Researcher: The target is the flagellar protein FliT from Clostridium, possibly a single domain of it: MNELLKEYKDTSLSMVEKVKREEDISSFLKKRDSIINEINSLDIDKQIICDEIKALNIIEIEDELEKLIKNNMLNVKKEIKKIKQSREAYKRYADFNGNALIFSTKR

The starting nanobody is: QWQLVESGGGLVQAGGSLRLSCTASGFFLPLLNVGWYRQTAGNEREWVAAISTSGRTDYADSVKGRFTISRDNAKNTVYLQMNSLKPEDTAVYYCAATTSPLGRGVGGNTYWGQGTPVTVSS

This is the structural model for those sequences.
């Protein structure tokens, strides 16, 4: 069990580095799922697992990872907003229609 | 074998309160982000609230100030305190757990409970 939590920690630290470089983390997410499934298959007192999570500082790593991902999400949202504003300006210049056309349903 | 079990649903008058619980058995919640969702007949599930492994919370605009999500890792349980309930809060409420840092569908599995019905009468 301690080895599984150490692997979880190492995977999460790798994810932190990948997010800092704006790299894909999909395989690390799958690995964390696998480790959690292995932990769930063990017949171990949940309080012992919680105590080891605290001792390994896993919650602190999760907090950092969440902050980094939220920041990347905000940057992506800003870029999408810029693209939409450019498309709206072009649409107003050429033949602006801010709404989809509404058609009567025919049989 | 794992399961998530929601409880605490029922019938309540508008303006009333309910506290929902999501308890895991055979499944270790403290490493997971947990969210509450709700669904009315014929509609898609609507996200309501989430709590991260680090305890950060987030809420849908429709419930901010009325609902509070919390977790008790020692009891392997997440709660949703629902105050000032309105008829539009009537739905089946689902607990969901995921390893995804965003609490939704990106690269991780989502584990769902069976749901607990909540009815708010006017």
């Amino acid at each position: 069990m301690n080895e599984l939590l150490k692997e979880y920690k190492d995977t999460s630290l790798s994810m932190v580095e990948k997010v800092k470089r704006e790299e894909d983390i999909s395989s690390f997410l799958k690995k964390r799922d696998s480790i959690i499934n292995e932990i769930n298959s063990l017949d171990i007192d949940k309080q012992i697992i919680c105590d080891e999570i605290k001792a390994l500082n896993i919650i602190e790593i999760e907090d950092e990872l969440e902050k980094l991902i939220k920041n990347n999400m905000l940057n992506v949202k800003k870029e999408i907003k810029k693209i939409k504003q450019s498309r709206e300006a072009y649409k107003r210049y050429a033949d602006f229609n801010g709404n989809a056309l509404i058609f009567s349903t025919k049989r | 074998q794992w399961q998530l079990v929601e409880s605490g649903g029922g019938l309540v008058q508008a303006g009333g309160s309910l506290r929902l619980s999501c308890t895991a058995s055979g499944f270790f919640l403290p490493l997971l982000n947990v969210g509450w969702y709700r669904q009315t007949a014929g509609n898609e599930r609507e996200w309501v609230a989430a709590i991260s492994t680090s305890g950060r919370t987030d809420y849908a605009d429709s419930v901010k100030g009325r609902f509070t999500i919390s977790r008790d890792n020692a009891k392997n349980t997440v709660y949703l305190q629902m105050n000032s309930l309105k008829p539009e809060d009537t739905a089946v409420y689902y607990c969901a757990a995921t390893t995804s840092p965003l609490g939704r569908g990106v690269g991780g599995n989502t584990y769902w409970g069976q749901g607990t019905p909540v009815t708010v009468s006017s």

Where do they meet?

Modeller: On a mostly helical surface of FliT. The binder's CDR1 covers a hydrophobic patch including target Y8, I49, C50 and I53. CDR2 faces the acidic target residues E62, D63 and E66, while CDR3 reaches target L29, D33 and I69. Numbering is sequential along each chain, with no antibody scheme. All the structures and outcomes here are model predictions, untested by experiment.

Researcher: Call the best design at any point the parent. I'm worried the first substitution in the binder, G107M, might wreck binding. Should I be?

Modeller: No, predicted binding is about the same. In CDR3, glycine only grazes target L29, whereas methionine rests against it. Meanwhile, binder T53 and R56 lose their packing on target E62 and E66 respectively, which may offset the gain. The starting design remains the parent.

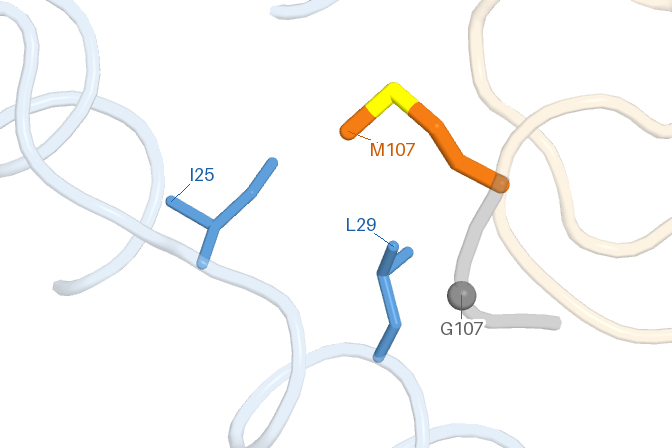
G107M beside target I25 and L29, with the old residue in gray, the new side chain in orange and target residues in blue. Only one of the repeated predictions is pictured each time, with dashes for its possible hydrogen bonds; a bond that most other predictions lack is treated as absent in the text.

Researcher: Is the effect of F27Y on affinity positive, negative, or null?

Modeller: Null, as predicted, so F27 stays. This CDR1 phenylalanine lies against target N40. Tyrosine adds a hydroxyl and only brushes target N40 and K46, suggesting that close packing by this ring contributes little.

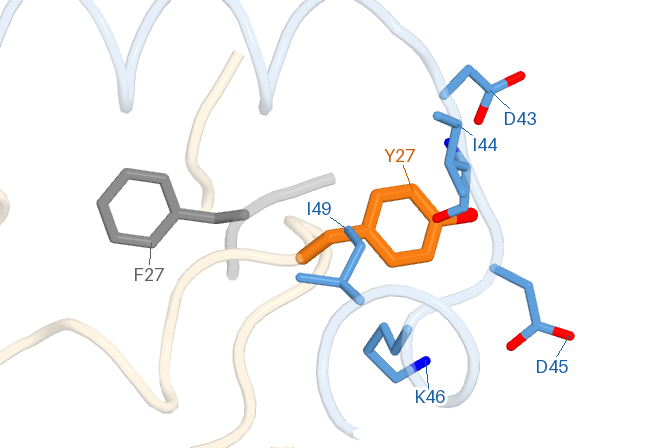
F27Y near target D43, I44, D45, K46 and I49, with the old binder superimposed on the new pose.

Researcher: Sort L31K into one of three bins: stronger binder, weaker binder, or no change.

Modeller: Weaker binder, by a large predicted margin. L31 in CDR1 nestles against target Y8, I36 and I53. With lysine there is no reliable pose, so its contacts are unknown. The likely problem is burying a charge among hydrophobic side chains, where it gives up water without gaining a partner. We keep leucine.

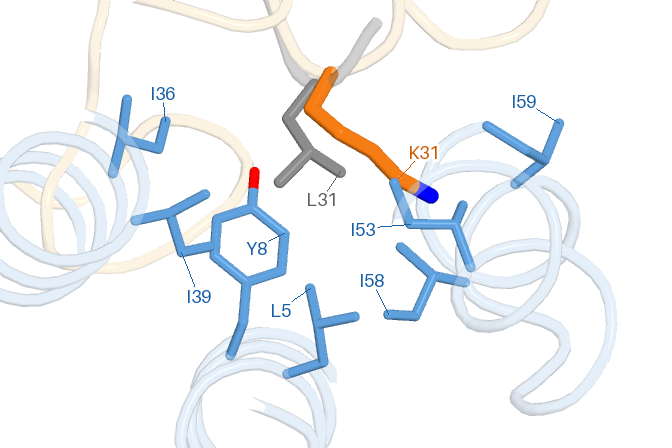
L31K placed on the earlier design's pose, among target residues including Y8, I36 and I53.

Researcher: Should I worry that N109R will hurt binding?

Modeller: No, it is predicted to leave binding alone. The backbone of N109 in CDR3 hydrogen-bonds to target D33. Arginine hardly reaches that aspartate and forms no salt bridge, while binder S54 and R56 each lose a contact with target E66. A nearby opposite charge doesn't guarantee a pairing. The parent stands.

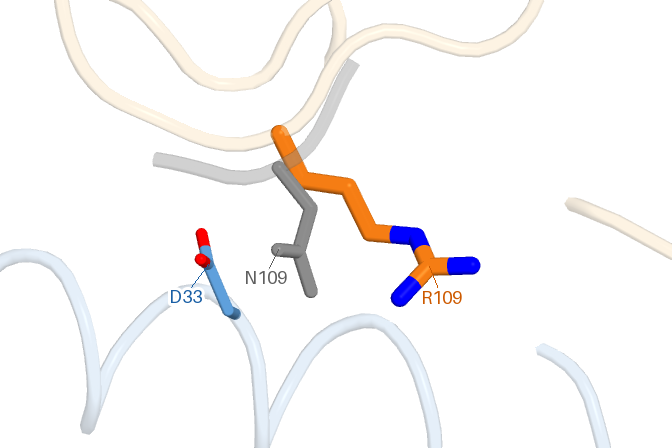
N109R beside target D33.

Researcher: Does T99S have a positive, negative, or null effect?

Modeller: Positive, and the predicted gain is large. T99 in CDR3 packs against target D33 and I36, hydrogen-bonds to D33, and bonds through its backbone to target R32. Serine, lacking the methyl group, keeps only the D33 hydrogen bond. The pose shifts: binder L102 trades target M73 for E66, binder R104 picks up M73, and binder S54 loses its bond to target D63. The contacts alone don't explain the gain, though a smaller side chain may let the nanobody settle better. T99S is carried forward.

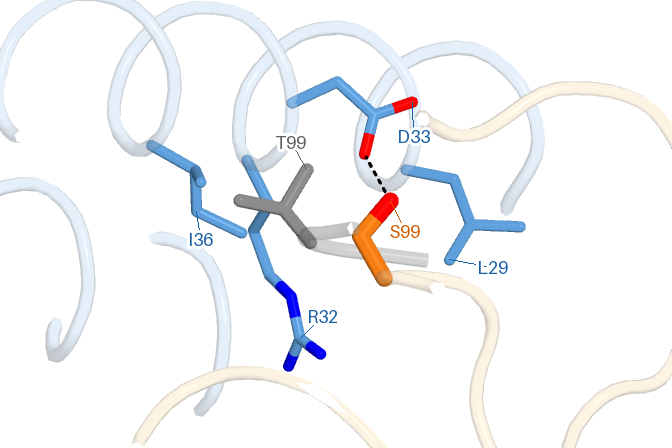
T99S with target L29, R32, D33 and I36.

Researcher: Which bin for R56G: stronger, weaker, or no change?

Modeller: Weaker in the prediction, so R56 stays. This CDR2 arginine forms salt bridges with target D63 and E66 and leans on E66. Glycine makes no lasting contact, and binder F28 and R104 also let go of target I39 and M73 respectively. Removing the whole side chain takes away bulk and charge and can loosen the loop, so this trial doesn't single out the charge.

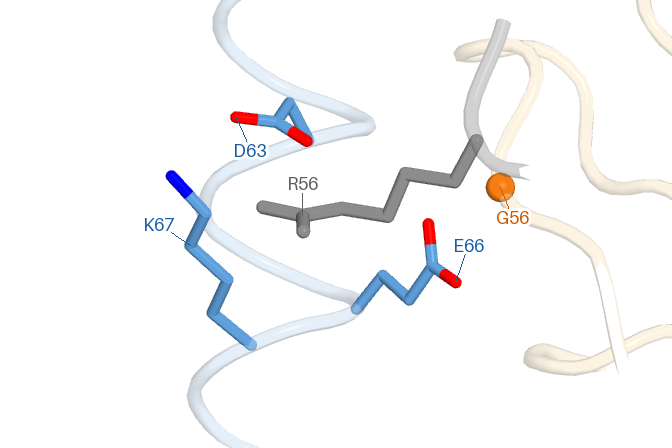
R56G with target D63, E66 and K67.

Researcher: I'm worried S99Y might damage binding. Should I be?

Modeller: Yes, binding is predicted to be far worse. Tyrosine exchanges serine's hydrogen bond to target D33 for packing on target I36. The nanobody moves, and CDR1 suffers: binder F27 comes off target N40, and binder F28 loses both its backbone bond to N40 and its contact with target I39. Since serine also beats threonine, this position probably has little room. Serine stays.

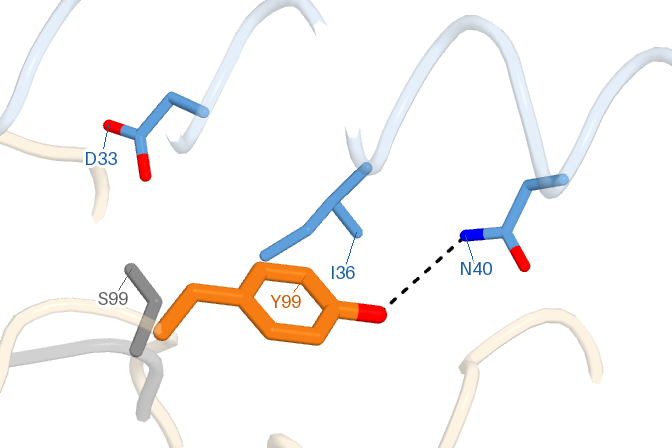
S99Y with target D33, I36 and N40.

Researcher: Positive, negative, or null for G35M?

Modeller: Null for modelled affinity, although the pose changes. G35, at the end of CDR1, only skims target I102, and methionine finds no stable partner on the target. The position seems peripheral to the interface, and the parent is unchanged.

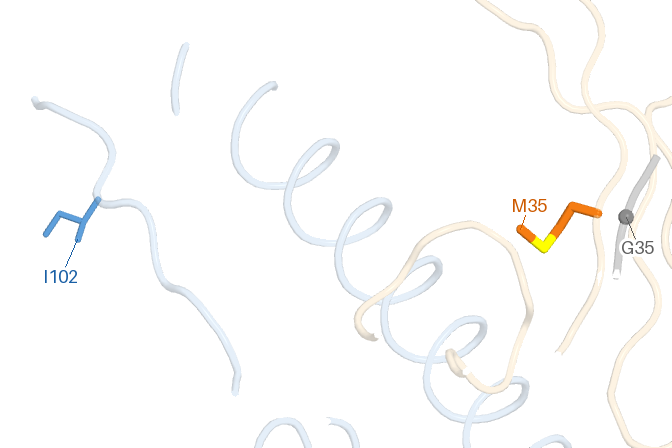
G35M with target I102.

Researcher: Does S54R belong under stronger binder, weaker binder, or no change?

Modeller: A much weaker binder is predicted. S54 in CDR2 sits against target D63 and hydrogen-bonds to target E66 through both side chain and backbone. Arginine gains a salt bridge to D63 but gives up the E66 bonds. As the pose shifts, binder S52 and R56 lose contacts with E66 too, and binder T53 leaves target E62. New contacts from binder G26 and L102 don't compensate. A close fit around target E66 appears to matter more than complementary charge, so we keep serine.

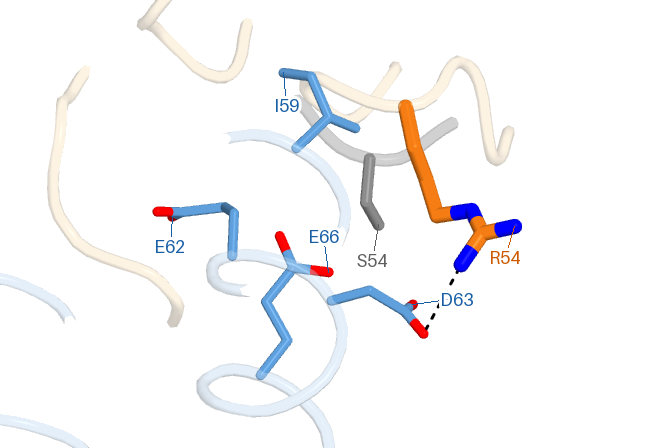
S54R with target I59, E62, D63 and E66.

Researcher: Is there reason to fear that T53V spoils binding?

Modeller: No, it is expected to enhance it. Valine has nearly threonine's shape, with a methyl replacing the hydroxyl. It still packs against target E62, and its backbone now hydrogen-bonds to target E66. Binder S54 regains its bond to target D63, although binder F28 slips off target I39. Valine may seat CDR2 better against the acidic helix. T53V joins T99S in the parent.

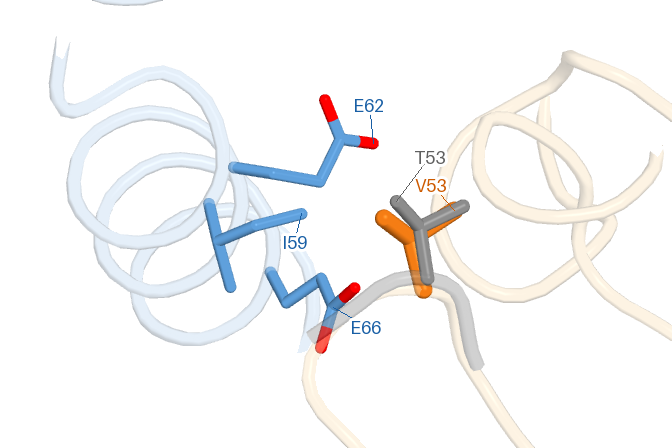
T53V with target I59, E62 and E66.

Researcher: Is R104E positive, negative, or null for affinity?

Modeller: Null, by prediction. R104 in CDR3 lies on target I69 and M73. Glutamate holds no steady contact, and binder L102 stops packing on target E66. That even a charge reversal is tolerated suggests these contacts are dispensable. The substitution isn't kept.

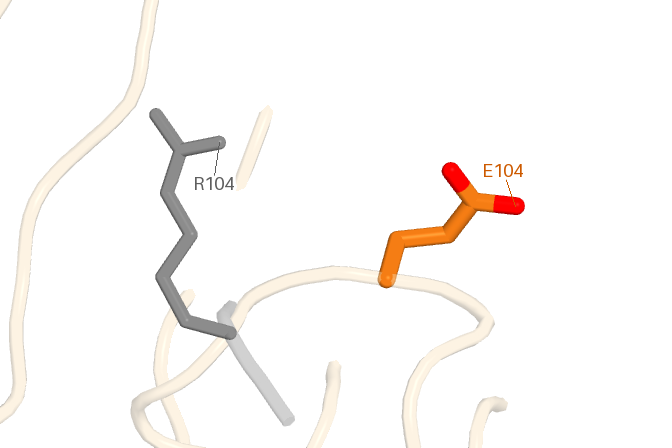
R104E with the old binder superimposed on the new pose and no target residue near enough to draw.

Researcher: Sort S54M: stronger, weaker, or no change.

Modeller: Weaker, with a large computed loss. Methionine packs against target I59 and D63, but serine's hydrogen bonds to target D63 and E66 disappear. The pose moves and binder S52 also loses its E66 bond, while binder F28 and N109 gain contacts elsewhere. Hydrophobic packing apparently cannot replace this polar network. S54 stays.

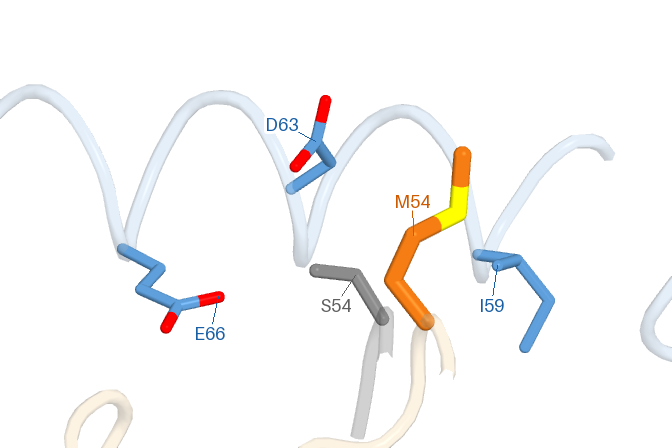
S54M with target I59, D63 and E66.

Researcher: Should I be concerned about N109Q disrupting binding?

Modeller: No, modelled binding hardly changes. In this parent, binder N109 only brushes target D33 and N37. Glutamine, one methylene longer, packs against D33 and hydrogen-bonds to N37. The added contacts bring no evident benefit, perhaps because water serves these polar groups equally well. The parent keeps asparagine.

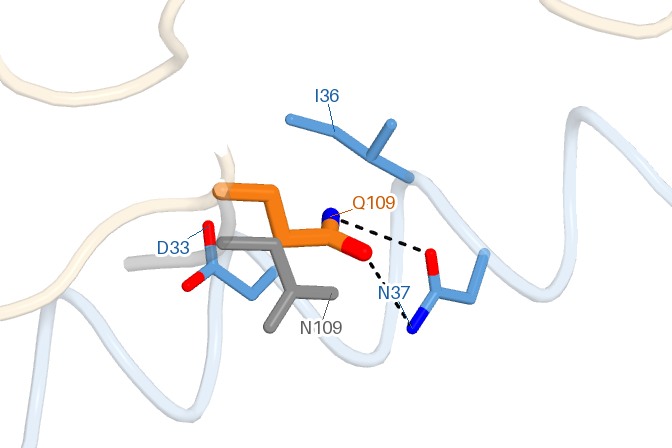
N109Q with target D33, I36 and N37.

Researcher: And is the effect of S52N positive, negative, or null?

Modeller: Negative, according to the prediction. Both serine and asparagine at this CDR2 position hydrogen-bond to target E66. With asparagine, however, the pose shifts, and binder S54 loses its bonds to E66 and its packing on target D63. The larger side chain seems to preserve its own bond at a neighbour's expense, so serine is retained.

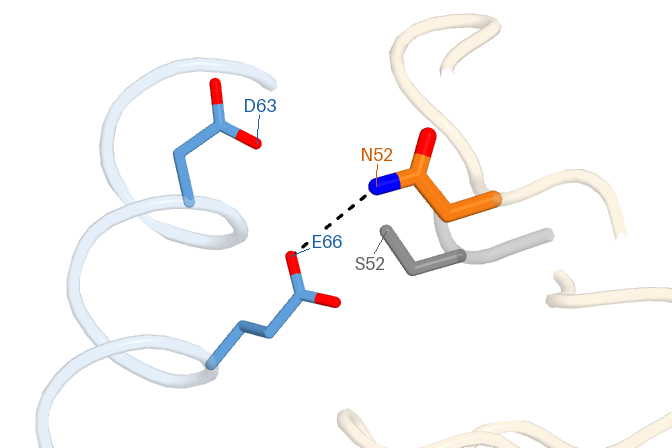
S52N with target D63 and E66.

Researcher: Stronger binder, weaker binder, or no change with S54Y?

Modeller: Predicted to be far weaker, and not kept. The ring rests on target I59 and D63, without serine's hydrogen bonds to target D63 and E66. Charged, aliphatic and aromatic replacements all lose the E66 bonds and fare badly, which points to a need for a small hydrogen-bonding residue. Tyrosine's hydroxyl is presumably too far from the backbone to stand in.

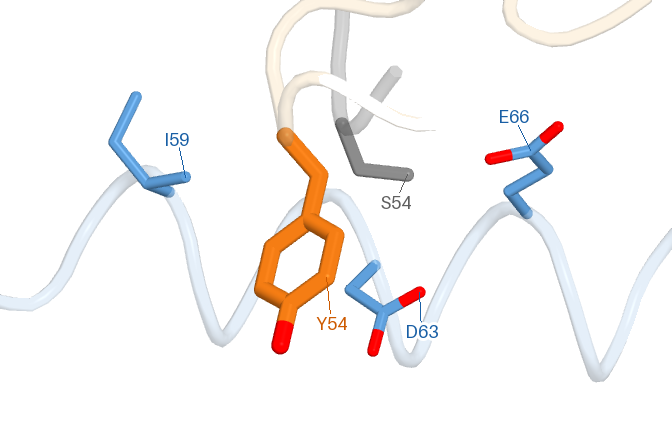
S54Y with target I59, D63 and E66.

Researcher: I'm worried P30V might wreck binding. Should I be?

Modeller: No, predicted binding improves. P30 in CDR1 only grazes target C50 in this parent, while valine packs against target C50 and I53. Binder F28 leaves those two residues and settles on target I39, N40 and I44. Valine may cover one part of the hydrophobic patch and free the ring to cover another. P30V goes into the parent.

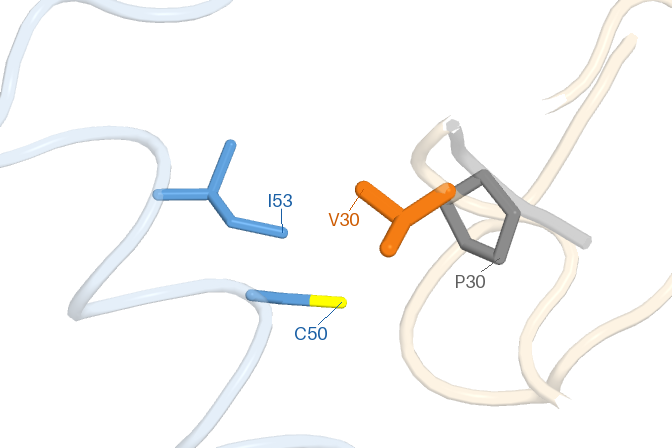
P30V with target C50 and I53.

Researcher: Is V30L then positive, negative, or null?

Modeller: Negative for predicted affinity. Leucine touches the same target residues, C50 and I53. But binder F28 loses target I44 and binder L102 loses target I69, while binder N109 gains a backbone bond to target D33. The longer side chain may disturb packing elsewhere, so size seems to matter alongside hydrophobicity. Valine stays.

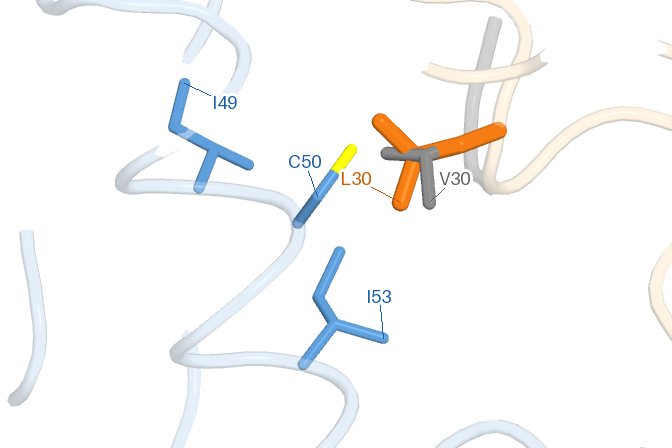
V30L with target I49, C50 and I53.

Researcher: Which bin fits R56H: stronger, weaker, or no change?

Modeller: No change is predicted, so the parent holds. Arginine forms salt bridges with target D63 and E66, bonds to the D63 backbone and packs against target K67. Histidine makes only glancing contact with target E66, K70 and R107. The contacts don't explain the tie, but with glycine worse and histidine tolerated, having a side chain may matter more than the salt bridges.

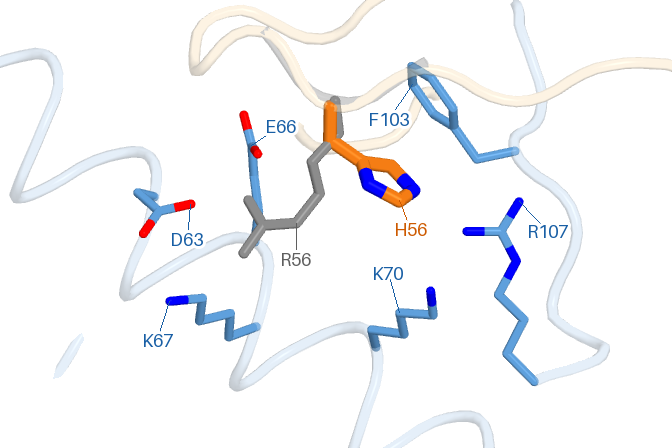
R56H with target D63, E66, K67, K70, F103 and R107.

Researcher: Need I worry that N33Y harms binding?

Modeller: No, computed binding stays about level. Binder N33 in CDR1 scarcely meets target E66, and tyrosine makes no persistent contact, so the ring seems to have nothing to grip. It isn't adopted.

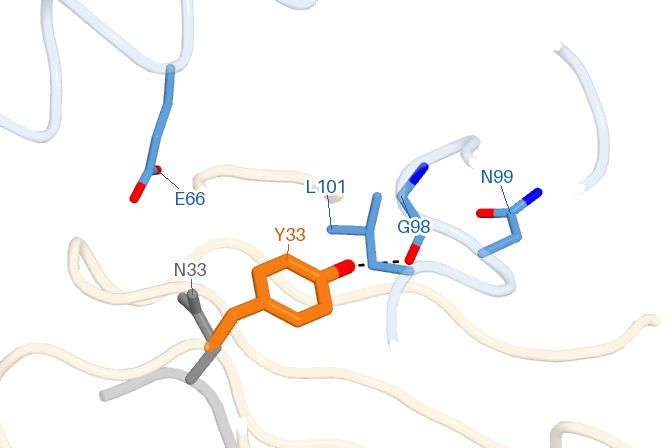
N33Y with target E66, G98, N99 and L101.

Researcher: Which design comes out best overall?

Modeller: The one carrying P30V, T53V and T99S: QWQLVESGGGLVQAGGSLRLSCTASGFFLVLLNVGWYRQTAGNEREWVAAISVSGRTDYADSVKGRFTISRDNAKNTVYLQMNSLKPEDTAVYYCAATSSPLGRGVGGNTYWGQGTPVTVSS

It is predicted to bind far better than the starting nanobody, and its interface is modelled with confidence.

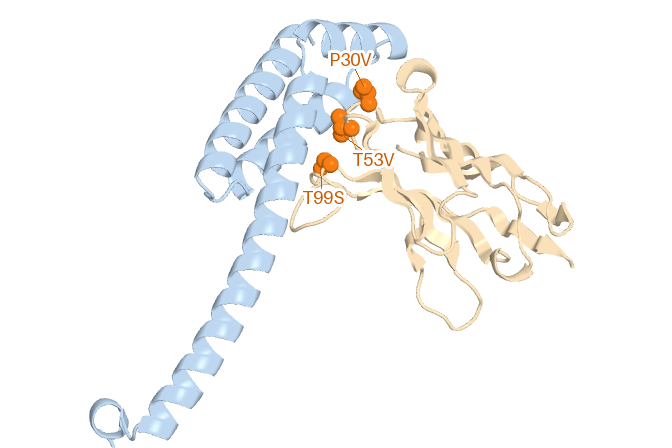
The final complex, with the target in pale blue, the binder in pale orange and the side chains that differ from the start as orange spheres.

Researcher: So what does this target want from a binder?

Modeller: In CDR1, the predictions favor well-fitted hydrophobic residues: valine at 30, over proline or leucine, against target C50 and I53, and leucine at 31 against target Y8 and I53. Binder F28 packs broadly beside them, and binder P101 and L102 in CDR3 cover target I69, though no trial varies those three.

At the acidic helix, they favor a compact CDR2, with S52, V53 and S54 all hydrogen-bonding to target E66 through side chain or backbone, and arginine or histidine at 56. In CDR3 they favor a small serine at 99, bonded to target D33. The substitutions tried at binder positions 27, 33, 35, 104, 107 and 109 make little predicted difference.

The predictions argue against a charge at binder position 31, glycine at 56, and larger side chains at 52, 54 or 99, even when these offer a new salt bridge or extra packing.